Designing a helical minibinder against a flavodoxin family protein

The starting design is an 85-residue, four-helix minibinder that rests its first three helices against a flavodoxin family protein from Campylobacteraceae.

Target sequence: MKNLVLYDSLTGNTKKVANAIASSLNCDIKGIDEKLNLDDYERVIFGFFVDKGLMSQKAKDIAIKIKDKKVGIFFTLGAEPNSQHADKCKARARDFFEKNSNLVEEIFCSQGAIDPKLIEKMKQIAQNSGQTIEPKREARWSEAASHPDENDLKNAVKAFAKFR

Starting design: SESRRAFSRQVKELLQEIGGSEAFLALAEFVTDQLGGDLREDARARFSEVFYGPGSENLTEEELRERVLAVLDIIDAKHEALERQ

All structures and binding effects here are computed predictions that only experiments could confirm.

Binder helix 1 lays Phe7, Gln10 and Leu14 over the target's Ile125. On helix 2, Phe30 sits among the target's Met122, Ile125, Ala126, Ile133 and Trp141, while Glu22 hydrogen-bonds to the target's His85 and Gly78 backbone. The binder's Glu29 and Asp33 form salt bridges with target Arg137. Tyr52 on binder helix 3 lies against target His85 and Lys88, and the following loop reaches target Lys60 and Arg92. Each step edits the running best, which at first is this design.

1. Against the running best, Glu22→Asp/Glu57→Asp is predicted to bind worse. Both edits keep the charge but shorten the side chain by one carbon. Asp22 only grazes target Val50, giving up the packing against Leu77 and His85 and the hydrogen bonds to Gly78 and His85. Asp57 trades a salt bridge with target Arg92 for one with Lys60. Lost reach at position 22 is a plausible cause, though this step cannot separate the edits. Neither is kept.

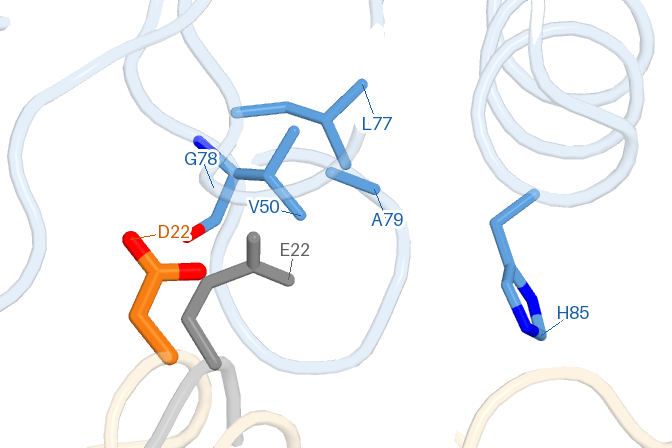
Glu22→Asp, with the old side chain in gray, the new one in orange, and target Val50, Leu77, Gly78, Ala79 and His85 in blue. These views use one predicted model apiece and draw its polar contacts as dashes; the description keeps to bonds found in a majority of the models.

2. Introducing Gln10→Met/Glu17→Tyr/Tyr52→Gln into the binder lowers its predicted affinity for the target. Met10 spreads over target Ile125, Asn128 and Ser129 but loses the hydrogen bond to Asn128. Tyr17 finds no lasting partner to replace the salt bridge with target Lys121. Gln52 merely brushes target His85, Lys88 and Arg92, where tyrosine packed and hydrogen-bonded. Every edit removes a polar interaction, so any could contribute, and all are dropped.

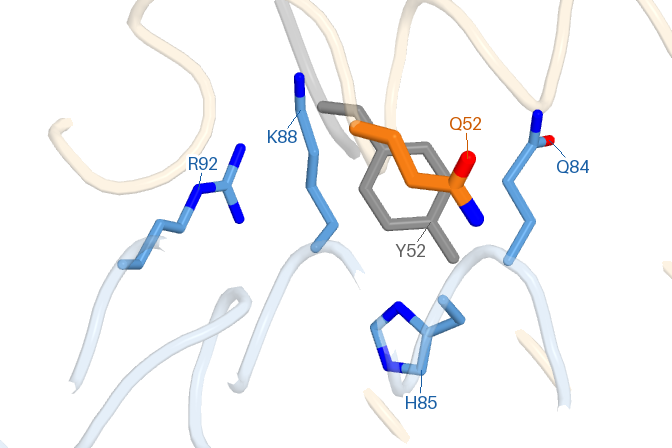
Tyr52→Gln beside target Gln84, His85, Lys88 and Arg92.

3. For Leu27→Tyr/Phe51→Trp/Ser56→Thr, the predicted binding outlook is negative. Leu27 rests against target Met122, which the bulkier, more polar tyrosine hardly meets. Trp51 gains a hydrogen bond from its backbone to target Arg92, and Thr56 preserves serine's bond to that arginine. Elsewhere, binder Phe7 leaves target Gln131, and binder Arg40 loses its salt bridge with target Glu134. These losses may outweigh the gain, and the running best stays as it is.

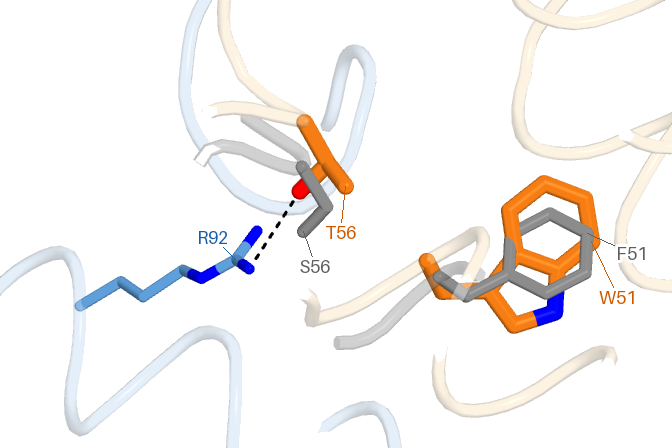
Ser56→Thr and Phe51→Trp near target Arg92.

4. Tyr52→Leu seems to leave predicted affinity intact. Leucine still lies against target His85 and Lys88 and adds Gln84, although the hydrogen bonds to His85 and Arg92 disappear, as does binder Glu57's backbone bond to target Lys60. This suggests that an aromatic ring is dispensable here when another side chain covers the surface. With no clear gain, the edit is not kept.

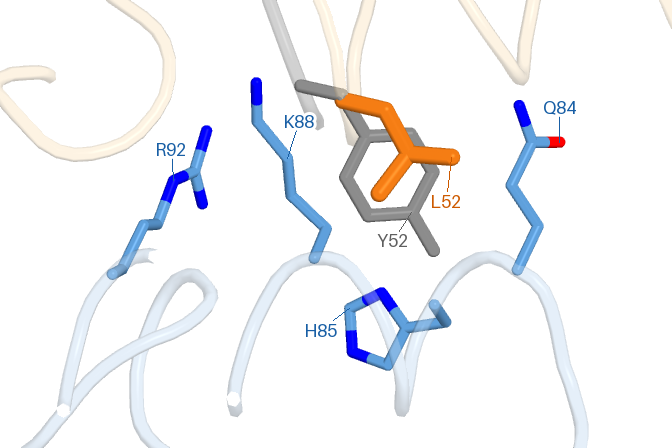
Tyr52→Leu with target Gln84, His85, Lys88 and Arg92.

5. Compared with the running best, Tyr52→Trp is predicted to be about equivalent. The larger ring covers target Gly53, Cys89 and Arg92 as well as His85 and Lys88, but the same hydrogen bonds are lost as with leucine. Broader packing may simply offset that loss. Tyrosine stays in the running best.

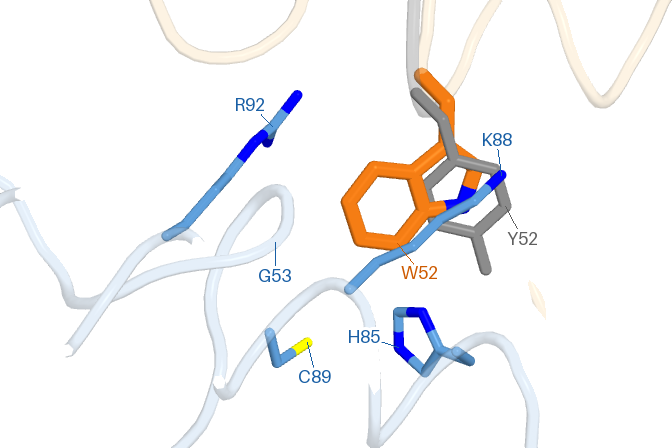
Tyr52→Trp among target Gly53, His85, Lys88, Cys89 and Arg92.

6. Introducing Phe30→Leu is predicted to lower the binder's affinity. Leucine still reaches target Met122 and Trp141, but no longer Ile125, Ala126 or Ile133. The links from binder Gln10 to target Asn128 and from binder Arg40 to target Glu134 also break. Because the edit comes alone, the cost belongs to it, probably because the smaller side chain underfills a broad hydrophobic patch. Phe30 is retained.

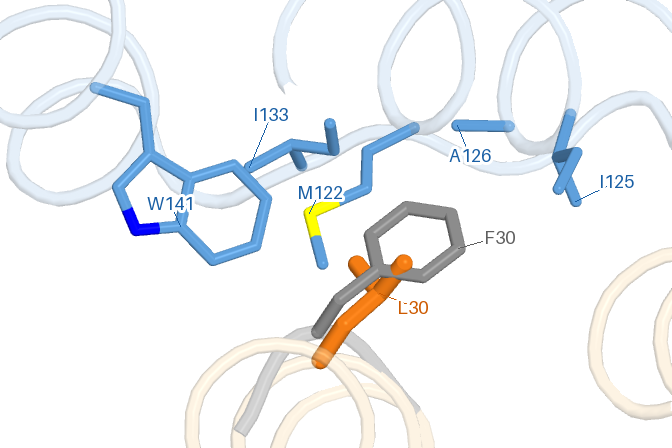
Phe30→Leu with target Met122, Ile125, Ala126, Ile133 and Trp141.

7. With Ala26→Glu, the computed binding outlook is positive. Alanine scarcely reaches target Leu118 and Met122. Glutamate packs against both, forms salt bridges with target Arg137 and Arg140, and hydrogen-bonds to Trp141. Binder Asp33 also settles against target Glu134. The likely explanation is that both parts of glutamate are useful: its carbon stem crosses a nonpolar surface, and its carboxylate arrives among positive charges and a hydrogen-bond donor. Glu26 is carried forward.

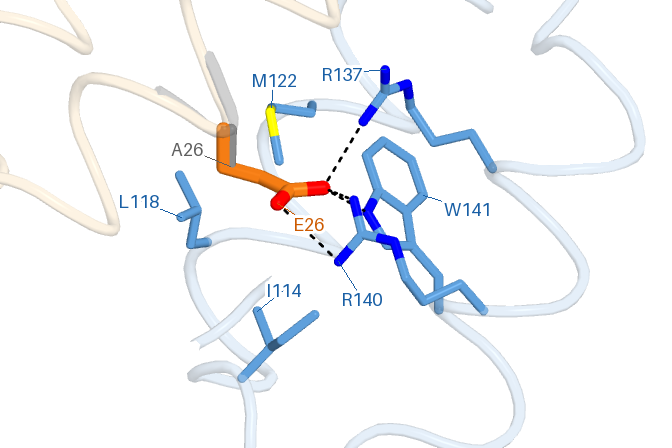
Ala26→Glu with target Ile114, Leu118, Met122, Arg137, Arg140 and Trp141.

8. Ala6→Arg appears to leave modelled affinity about where it is. Alanine has no stable contact, whereas arginine lies against target Asn128 and hydrogen-bonds to its backbone. Binder Ser3 also gains a backbone hydrogen bond to target Ser129. Such contacts near the edge of an interface may only repay the cost of ordering a long, well-hydrated side chain. The edit is set aside.

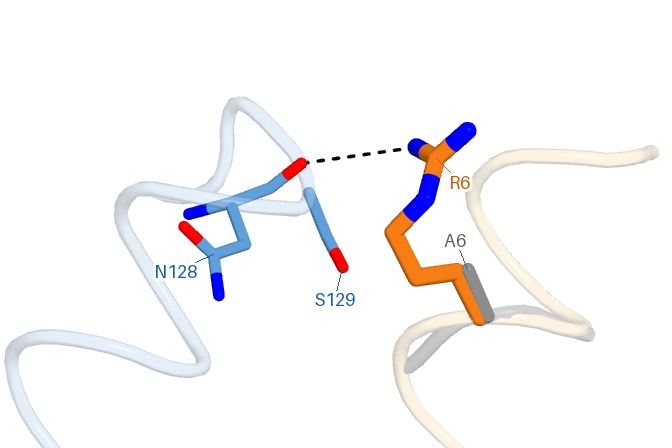
Ala6→Arg next to target Asn128 and Ser129.

9. Relative to the running best, Val11→Ile is predicted to bind about equally well. Both side chains rest on target Ile125, so the added carbon finds no new partner. Binder Leu14 loses contact with target Leu118, and binder Glu26 and Leu27 with target Met122, yet no clear penalty follows, which the contacts do not explain. Val11 stays.

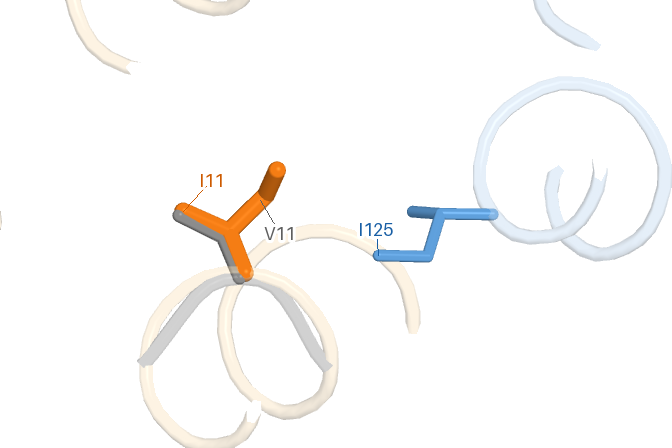
Val11→Ile beside target Ile125.

10. Introducing Phe7→Ile/Leu14→Met lowers the binder's expected affinity. Ile7 meets the same target residues as phenylalanine: Ile125, Ser129 and Gln131. Met14 keeps target Leu118 and Lys121 but shifts from Ile125 to Met122. So little changes that the contacts give no clear explanation, although a smaller surface at position 7 or a more flexible chain at 14 could matter. Both edits are discarded.

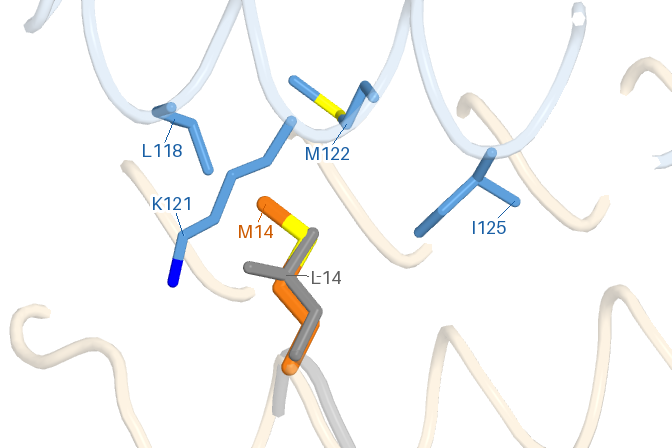
Leu14→Met with target Leu118, Lys121, Met122 and Ile125.

11. For Glu22→Asp alone, the predicted binding outlook is negative. This time aspartate keeps the hydrogen bonds to the target's Gly78 backbone and His85, but it again loses the packing against Val50, Leu77 and His85. Binder Glu57 also loses its backbone bond to target Lys60. The isolated edit supports the inference from step 1 that length matters here even when charge is conserved. Glu22 remains.

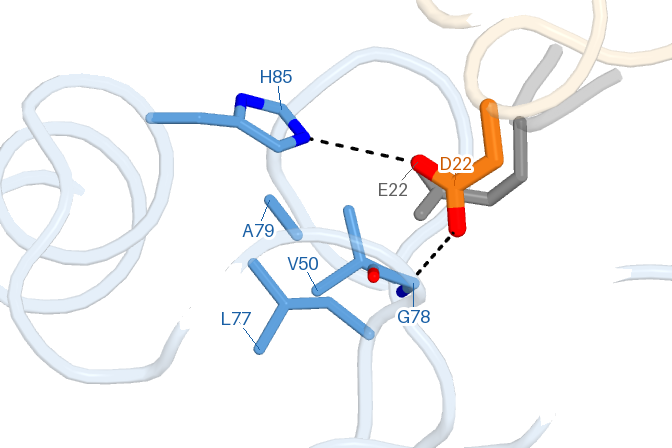
Glu22→Asp among target Val50, Leu77, Gly78, Ala79 and His85.

12. Glu57→Thr/Glu61→Asp seems to enhance predicted affinity. Thr57 keeps the backbone hydrogen bond to target Lys60 and packs against Arg92 in place of the former salt bridge. On helix 4, where Glu61 has no stable partner, Asp61 forms a salt bridge with target Lys52, though it also approaches the negative charge of target Asp51. The new pairing and packing may outweigh that repulsion, but neither edit can be credited alone. Both enter the running best.

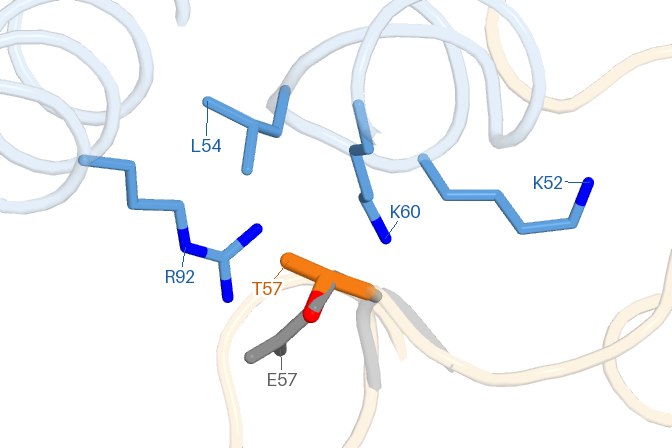
Glu57→Thr with target Lys52, Leu54, Lys60 and Arg92.

13. Against the running best, Ser21→Tyr/Glu22→Lys is predicted to bind far worse. Ser21 touches target Lys52 and hydrogen-bonds to its backbone, whereas Tyr21 lies against target His85. Lys22 touches target Gly78 but loses glutamate's hydrogen bonds and its packing against Val50 and His85. A lysine side chain cannot accept hydrogen bonds as a carboxylate does, and together with the added bulk next door this probably unsettles the start of helix 2. The pair is dropped.

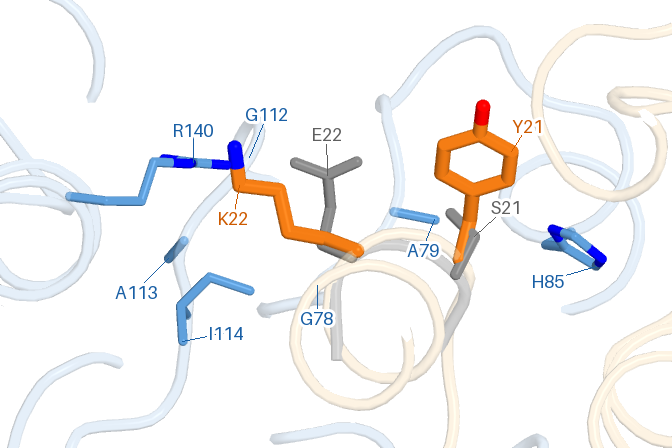
Glu22→Lys and Ser21→Tyr, with the old binder overlaid on the new pose, near target Gly78, Ala79, His85, Ile114 and Arg140.

14. Introducing Ala23→Gly/Gln34→Met/Tyr52→Phe reduces computed affinity for the target. Binder position 23 only skims target Leu118 either way, but glycine tends to destabilize helices. Met34 keeps target Gln131 and adds Ile133 while losing a hydrogen bond to the Thr132 backbone. Phe52 keeps its packing but not the hydrogen bonds to target His85 and Arg92. Since leucine and tryptophan lose those bonds without clear cost, the other edits may matter more. None is kept.

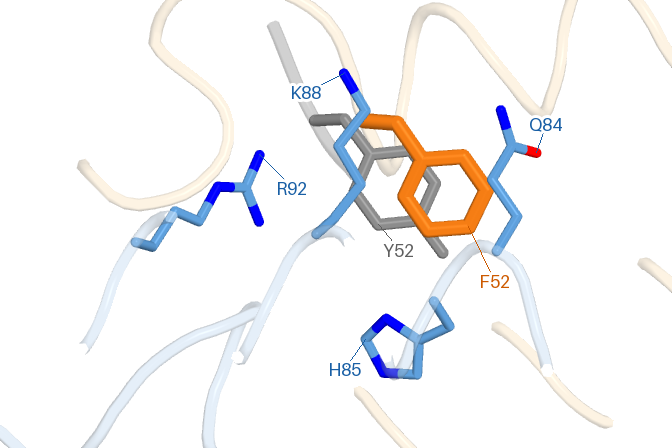
Tyr52→Phe beside target Gln84, His85, Lys88 and Arg92.

15. With Glu22→Asp/Glu26→Asn, the modelled binding outlook is strongly negative. Asp22 holds only the hydrogen bond to the target's Gly78 backbone. Shorter, uncharged Asn26 also bonds to that backbone and touches target Ile114, abandoning Leu118, Met122, Arg137, Arg140 and Trp141. The drop exceeds that of step 11, which suggests that losing Glu26's network compounds the shortening at position 22. Both glutamates stay.

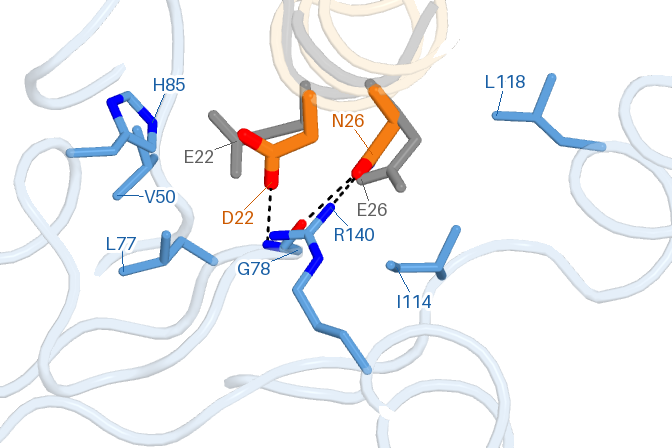
Glu26→Asn and Glu22→Asp with target Val50, Leu77, Gly78, His85, Ile114, Leu118 and Arg140.

16. Gly36→Pro/Tyr52→Asp/His79→Gln seems to enhance predicted affinity. Asp52 preserves tyrosine's contacts with target His85, Lys88 and Arg92 and adds packing and a salt bridge with Arg92, which loses its hydrogen bond to binder Ser56. Binder Glu22 gains a hydrogen bond to the target's Ala79 backbone. An acid plausibly suits this basic patch. Binder positions 36 and 79 make no lasting target contact before or after, but they could act through the fold, so the credit cannot be assigned. All three edits are carried forward.

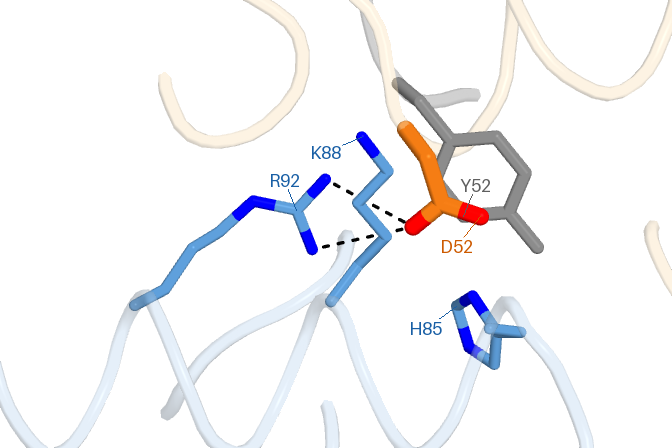
Tyr52→Asp with target His85, Lys88 and Arg92.

The overall best design comes from step 16 and carries Ala26→Glu/Gly36→Pro/Tyr52→Asp/Glu57→Thr/Glu61→Asp/His79→Gln. It is predicted to bind far better than the starting design, and its interface is modelled with confidence.

Final design: SESRRAFSRQVKELLQEIGGSEAFLELAEFVTDQLPGDLREDARARFSEVFDGPGSTNLTDEELRERVLAVLDIIDAKQEALERQ

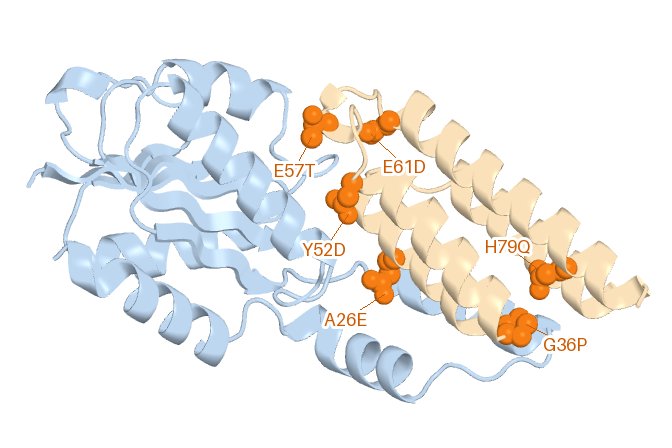
The whole final complex, with the target in pale blue, the binder in pale orange, and side chains that differ from the start as orange spheres.

For this target, the predictions favor an interface built around binder helix 2. Position 22 calls for glutamate, long enough to pack against target Val50 and Leu77 while bonding to the Gly78 backbone and His85. Position 26 also favors glutamate, reaching target Arg137, Arg140 and Trp141. Position 30 prefers phenylalanine's broad ring against target Met122 and Trp141. On helix 1, Phe7 and Leu14 are worth keeping as a pair around target Ile125.

Binder position 52 is more tolerant, accepting tyrosine, leucine or tryptophan, all of which cover target His85 and Lys88. The best predicted combination has Asp52 and Thr57 at target Arg92 and Asp61 at target Lys52, although each arrives with other edits. The predictions argue against shortening Glu22 or shrinking Phe30, and most strongly against combinations that reverse the charge at 22 or remove it at 26. Extra bulk at binder positions 6, 11 or 52 brings no clear predicted gain.